Side-chain edits in a minibinder against a GNAT acetyltransferase

The target is a GNAT family acetyltransferase from Flavobacteriia, possibly a single domain of it. All structures here are computed, and all outcomes are calculated from their interfaces rather than measured.

Target sequence: MIQIIPITSRETYSVRHAVLRKGRPVEDCRFSGDELGTTFHLGAFEKDKIIGVATFLMNKDIDLEQIKHIKLHHCYQLRGMAVLEIAQGKGIGKKLLKHAEKLLKEKHIQSLWFNARVNATSFYENMGYEIVSEPFIIPKVGDHYKMMKLL

Starting design: QPWADLTIEQKIQRILRIYAELLERDPEFRAMVERQAKGEDLRAYLLRILREAFYEKQRASAAAAQ

Co-folded model of the target and the binder:
């Protein structure tokens, strides 16, 4: 019933707009790194309707907060995980993340990390991700934890 | 056990375990840590910088409250 399919950055906009950028211009759905050759986007589809999205980018220049000036190689970052409200509770986020982990493992990527809102940390912990920072505030978004998993 | 319930030392040990695994899995990560550790045991070096980071952040929060 639910299919996970690689999509373009622009194909993320309907879900990004509805969930992450509600009430803003569509141009605000463009995320930094969307067009990099190493970036990929996944869409969750119910029949022909896109109901969830996630974006994965190689972020080799990001240091872990605790080890400054040490860059992780073969590391991807999740951004823009979003599921339409009407489709929540159906395990869509889990399906997106599981599919991405499979693709990343096939590419010999060693880790996946992201900044998680504090109210989402249990979801990612149940998927095997671990908190690796103290909480911090992302301006205009709220309290977050950095989380990661070795693949 | 939820992150908020962990002591600072327990939080450090969780992160240290992850970094220790990276030392074994990632030759480039290992080489970078070796360069910064300058001969110190790598696990001991990582523990020390983790403790510095966590307690510095705690001190900054306490100072801002005063």
């Amino acid at each position: 019933m639910i299919q996970i399919i690689p999509i373009t950055s622009r194909e993320t906009y309907s879900v990004r707009h509805a969930v992450l950028r509600k009430g803003r211009p569509v141009e605000d759905c463009r995320f930094s790194g969307d067009e990099l050759g190493t970036t990929f986007h996944l869409g969750a589809f119910e029949k022909d309707k896109i109901i969830g999205v996630a974006t994965f980018l190689m972020n080799k220049d990001i240091d872990l907060e605790q080890i400054k000036h040490i860059k992780l190689h073969h590391c991807y970052q999740l951004r823009g995980m979003a599921v339409l409200e009407i489709a929540q509770g159906k395990g869509i986020g889990k399906k997106l993340l599981k599919h991405a982990e499979k693709l990343l493992k096939e590419k010999h990527i060693q880790s996946l990390w992201f900044n998680a809102r504090v109210n989402a940390t249990s979801f990612y912990e149940n998927m095997g991700y671990e908190i690796v920072s103290e909480p911090f505030i992302i301006p205009k978004v709220g309290d977050h934890y950095k989380m990661m998993k070795l693949l | 056990q939820p992150w908020a319930d962990l002591t600072i030392e327990q939080k450090i040990q969780r992160i240290l375990r992850i970094y220790a695994e990276l030392l074994e899995r990632d030759p480039e990560f290992r080489a970078m840590v070796e360069r910064q550790a300058k001969g110190e045991d790598l696990r001991a070096y990582l523990l020390r910088i983790l403790r510095e980071a966590f307690y510095e952040k705690q001190r900054a929060s306490a100072a801002a409250a005063q």

The 66-residue binder lays three helices against a surface made mostly of loops. Its W3 and helix 1 meet target residues E130 to E134 and the strand residues Y145, M148 and L150. Helix 2 lies along target I70 to H73, and helix 3 reaches target E65 to I67 and E134. Each variant is made from the best design so far, the incumbent, and compared with it.

1. The first variant, I to V at position 15 and L to A at 22, is predicted to bind far more weakly than the incumbent. The original helix 1 residues rest on target V132 and L150, respectively. Trimming them may leave hydrophobic gaps, but no reliable pose emerges to show this.

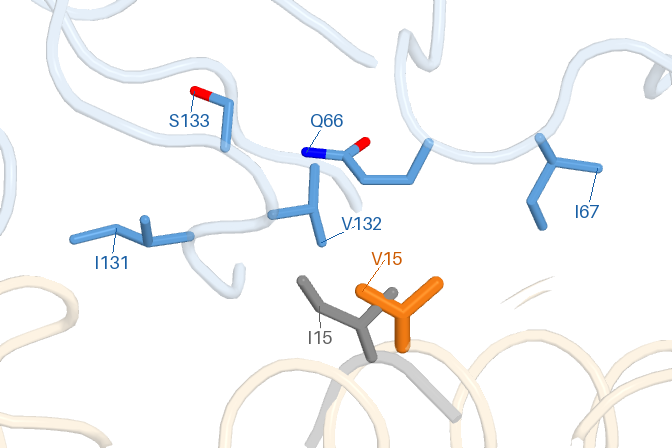
I to V at position 15 near target I67 and V132, with the old side chain gray, the new one orange and target residues blue. In every panel, a dashed line is a polar contact in that particular model; the description keeps to bonds found in a majority of the models.

2. Here M to E at position 32 and I to L at 49 are examined. Predicted binding is greatly enhanced, and both edits carry forward. Where methionine leans on target I70 and K71, glutamate hydrogen-bonds to the K71 backbone and to H73, plausibly suiting this loop's exposed polar groups. Leucine keeps the helix 3 contact with target I67 and adds I70. The edits' separate shares are unknown.

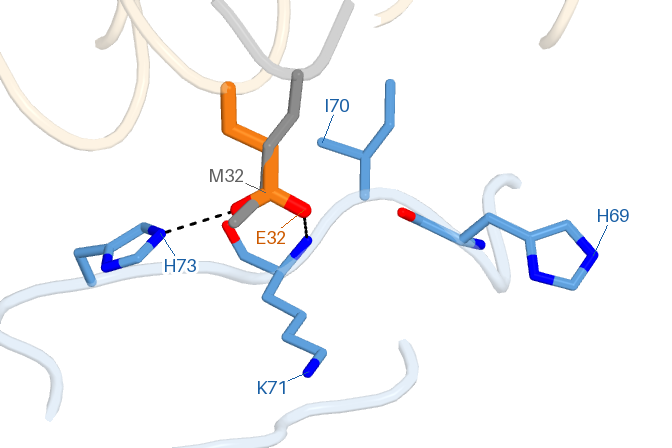
M to E at position 32 beside target I70, K71 and H73.

3. With Y to L at position 19, Q to Y at 36, A to S at 53 and A to Q at 62, the modelled interaction is reinforced, and all four edits enter the incumbent. Y36 preserves glutamine's hydrogen bond to the target H69 backbone and its contact with I70, while the ring adds packing against H69, a possible source of the gain. L19 keeps target I67 but releases L64, S53 stays on target Q66, and Q62 has no lasting contact.

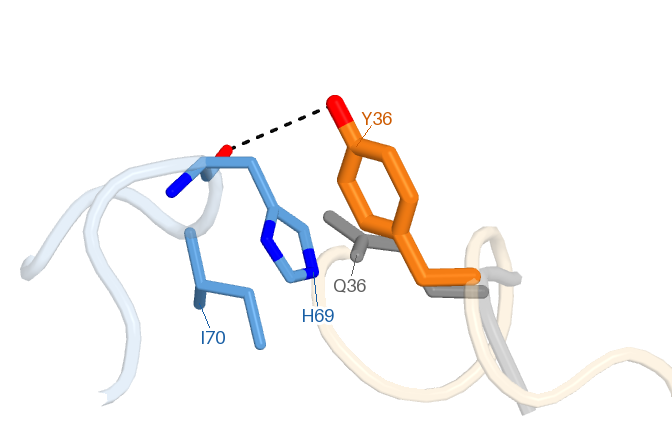
Q to Y at position 36 beside target H69 and I70.

4. The variant with E to G at position 32 and L to F at 49 is predicted to bind much more weakly. Glycine gives up target I70 and the K71 backbone bond, and may loosen helix 2. Phenylalanine adds target Q66 to leucine's I67 and H69, so a wider contact here does not ensure a better design.

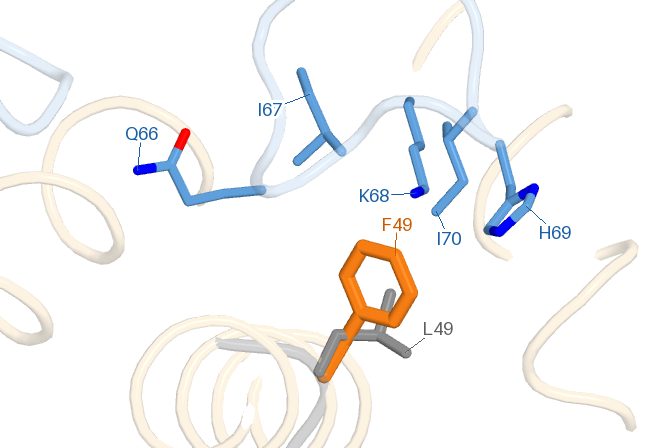
L to F at position 49 near target Q66, I67 and H69.

5. Next come R to K at position 17, R to H at 25, F to Q at 29 and Y to P at 36. Computed binding is sharply diminished. K17 loses the salt bridge to target E130, and H25 loses target L150 and the L151 backbone, perhaps because both are shorter than arginine. Q29 trades target I70 for H73. P36 leaves target H69 and I70, and proline tends to break helices.

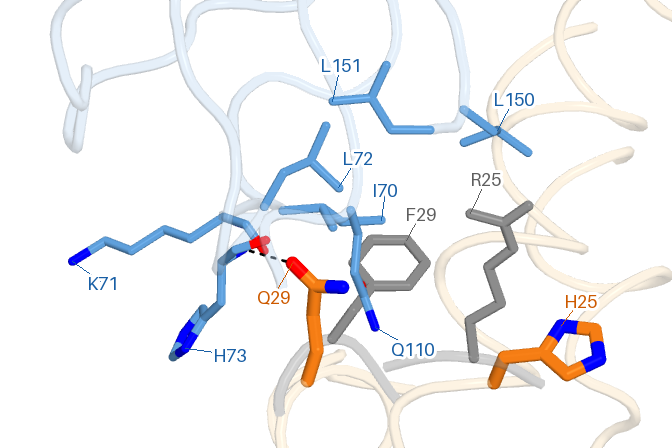
F to Q at position 29 and R to H at 25 near target I70, L72, H73 and L150.

6. Due to W to V at position 3 and R to I at 14, the predicted interaction is badly undermined. Tryptophan spans target I131 to E134 and Y145, hydrogen-bonding to the S133 backbone and E134; valine retains only I131 and Y145. Isoleucine still touches target E130 but cannot reproduce arginine's salt bridge there or its bond to the I131 backbone.

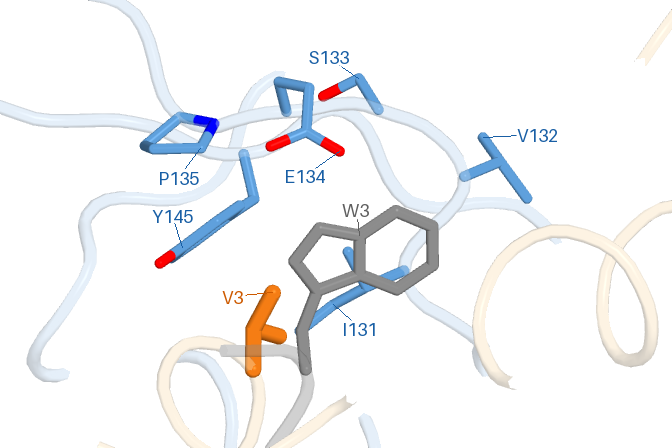
W to V at position 3 beside target I131 to P135 and Y145.

7. A variant combining I to R at position 18, L to Y at 22, R to W at 25 and E to Y at 28 is expected to bind far more weakly. Its placement is uncertain, so contacts cannot explain the result. Charge and bulk may fit poorly where I18 meets target M148 and L150 and L22 adjoins L150.

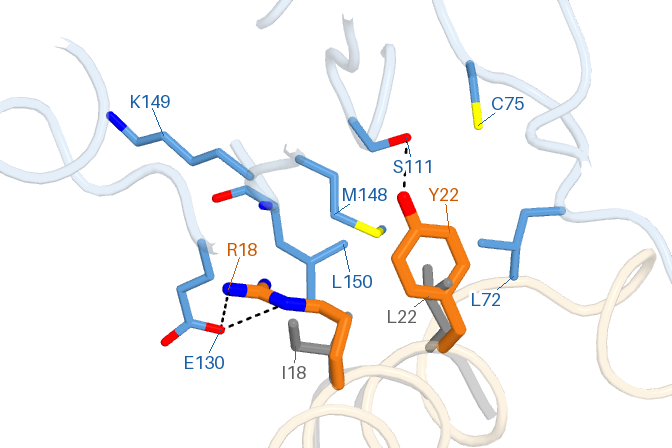
L to Y at position 22 and I to R at 18 near target E130, M148 and L150.

8. Here I to L at position 15 and R to L at 25 are examined. Modelled binding is greatly diminished. L15 keeps target V132 and adds Q66, whereas L25 merely grazes target Q110, losing L150 and the L151 backbone bond. Arginine's reach and donor groups are the likelier loss.

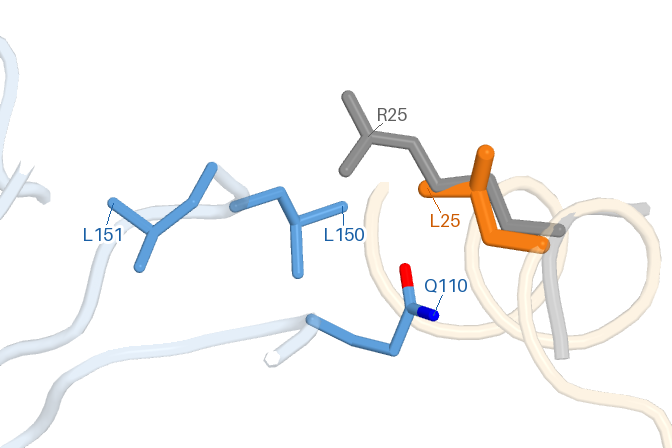
R to L at position 25 near target Q110, L150 and L151.

9. With I to V at position 15, Y to K at 36, L to I at 49 and K to R at 57, the predicted interaction is essentially undisturbed, and the incumbent stays. V15 still meets target V132. K36 keeps the target H69 backbone bond without the ring's packing, and I49 touches only target I67. R57 retains the salt bridge to target E65 and adds E134 and a P135 backbone bond, so gains may offset losses.

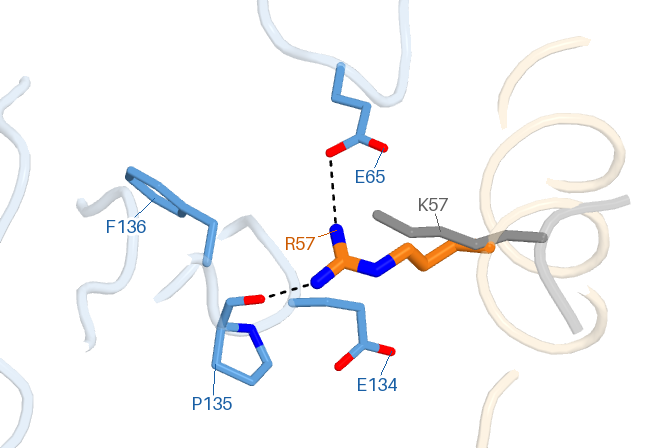
K to R at position 57 beside target E65, E134 and P135.

10. The variant with I to P at position 8, L to Y at 19, E to M at 32 and S to A at 53 is predicted to bind much more weakly. The binder shifts: Y19 meets target P135, I137 and D143 instead of I67, M32 moves to target I137, and A53 to target N119. Three edits restore starting residues, which casts suspicion on the proline, though position 8 has no steady target contact. It may distort helix 1.

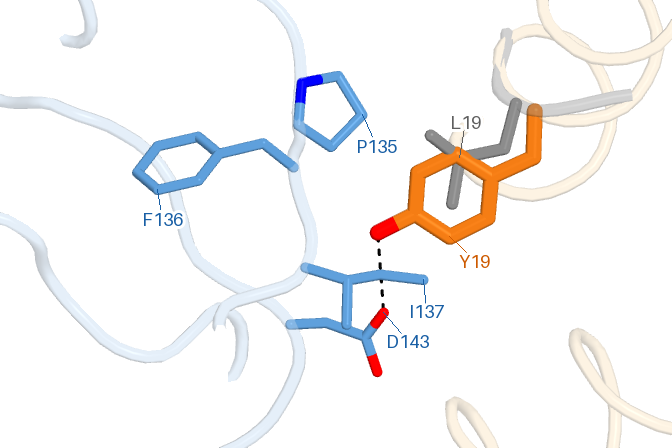
L to Y at position 19 near target P135, I137 and D143, with the old binder laid onto the new pose.

11. Now W to F at position 3 and L to A at 49 are examined. Computed binding is strongly diminished. Phenylalanine, lacking a side-chain donor, makes no hydrogen bonds and touches only target I131 and S133. Alanine scarcely reaches target I67, and binder R14 also loses its hold on target E130 and I131.

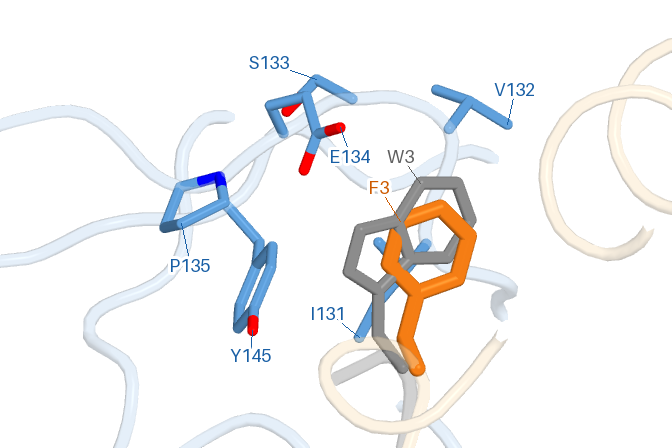
W to F at position 3 beside target I131, S133 and Y145.

12. Due to R to N at position 14, L to K at 22, R to E at 25 and F to E at 29, the modelled interaction is severely undermined. N14 leaves the target, E25 only brushes target Q110, and E29 exchanges target I70 for H73. K22 gains hydrogen bonds to target H73 and Q110, but placing charge beside L72, M148 and L150 may be costly.

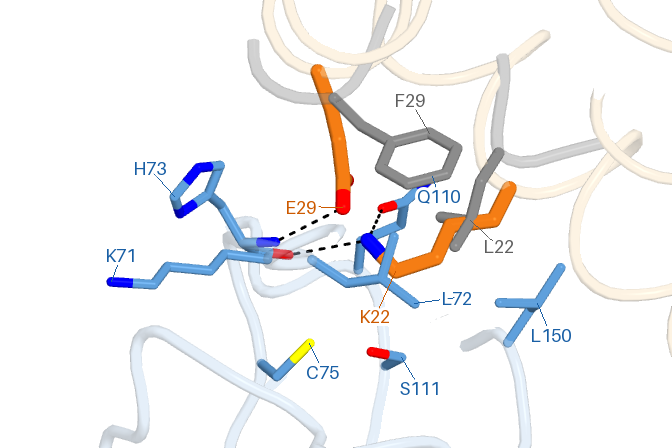
L to K at position 22 and F to E at 29 near target L72, H73, Q110 and L150.

13. The variant with W to Y at position 3, Q to E at 10, S to G at 53 and E to F at 56 is predicted to bind more weakly. Tyrosine preserves tryptophan's hydrogen bonds and most of its packing, missing target V132; this may explain a milder decline than with valine or phenylalanine, although the accompanying edits differ. G53 all but leaves target Q66, and positions 10 and 56 remain off the interface.

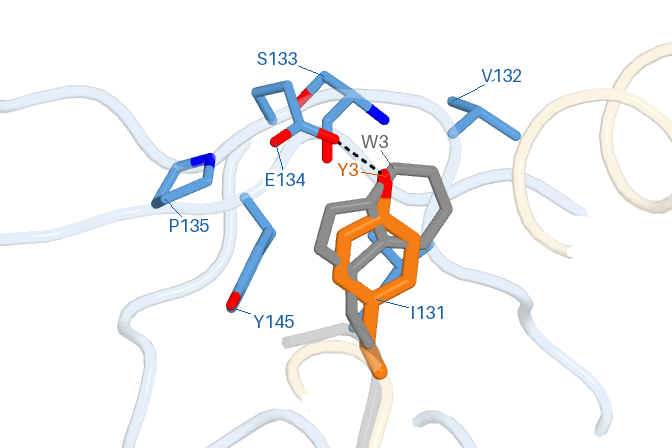
W to Y at position 3 beside target V132, S133, E134 and Y145.

14. Here L to I at position 22, D to I at 26, Y to V at 36 and S to E at 53 are examined. Expected binding is greatly diminished, and no trustworthy pose is found. Isoleucine cannot supply the D26 side chain's hydrogen bonding to target H74, and β-branched residues suit helices less well, but the cause remains unresolved.

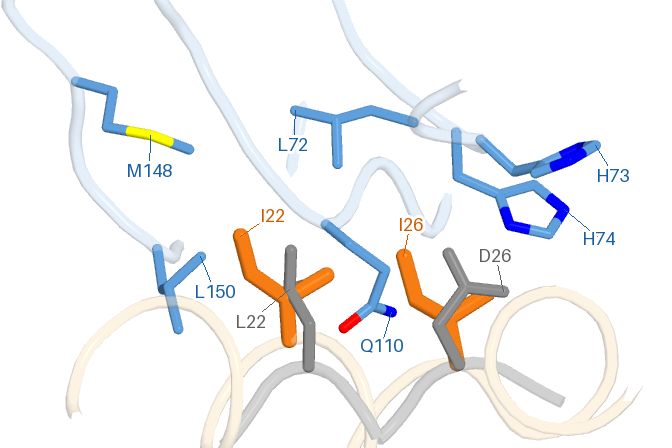
D to I at position 26 and L to I at 22 near target H74, Q110 and L150, with the variant laid onto the earlier pose.

15. With I to V at position 15, E to S at 21, E to W at 28 and F to D at 29, the predicted interaction is heavily undermined. The binder moves, V15 and S21 lose target V132 and L150, and W28 settles on target I138 and V141 instead of H73 and H74. Aspartate is probably a poor substitute for the F29 ring on target I70 and L72.

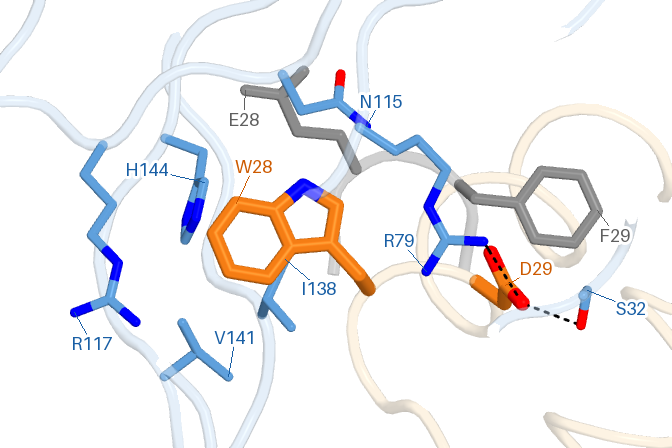
E to W at position 28 and F to D at 29 near target R79, I138 and V141, with the old binder laid onto the new pose.

16. The variant with R to I at position 14 and I to V at 15 is predicted to bind more weakly. V15 keeps target V132, while I14 forfeits the salt bridge to target E130 and the I131 backbone bond. Since valine appears in variant 9 without a net penalty, losing arginine is the likelier cause.

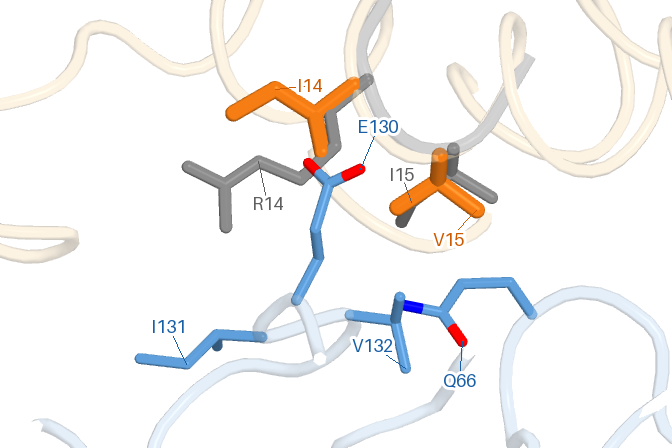
R to I at position 14 and I to V at 15 beside target E130, I131 and V132.

The best design is variant 3, which includes the edits of variant 2. It has a confidently modelled interface and is predicted to bind far more tightly than the start.

Final design: QPWADLTIEQKIQRILRILAELLERDPEFRAEVERYAKGEDLRAYLLRLLRESFYEKQRASQAAAQ

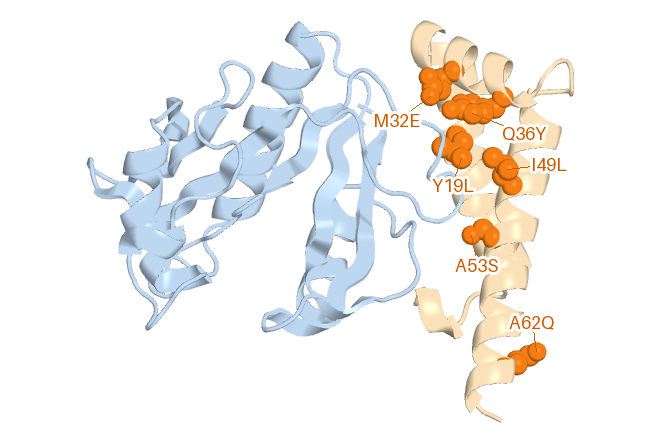
The final complex, with the target pale blue, the binder pale orange and side chains that differ from the start as orange spheres.

The predictions favor hydrophobic packing bordered by polar side chains that reach the target's loops, though grouped edits make each preference an inference. They favor a large, hydrogen-bonding aromatic at binder position 3 against target I131 to E134, and arginines at 14 and 17 for target E130 and at 25 for the L151 backbone. Aliphatic residues at 15, 18 and 22 suit target V132, M148 and L150. Along target H69 to H74, they favor acidic residues at 26, 28 and 32, phenylalanine at 29 and a hydrogen-bonding residue such as tyrosine at 36. Helix 3 is suited by a medium aliphatic at 49 for target I67 and a positive charge at 57 for target E65. The predictions discourage shrinking W3, replacing those arginines, putting charge at 18, 22 or 29, and introducing proline or glycine into the helices.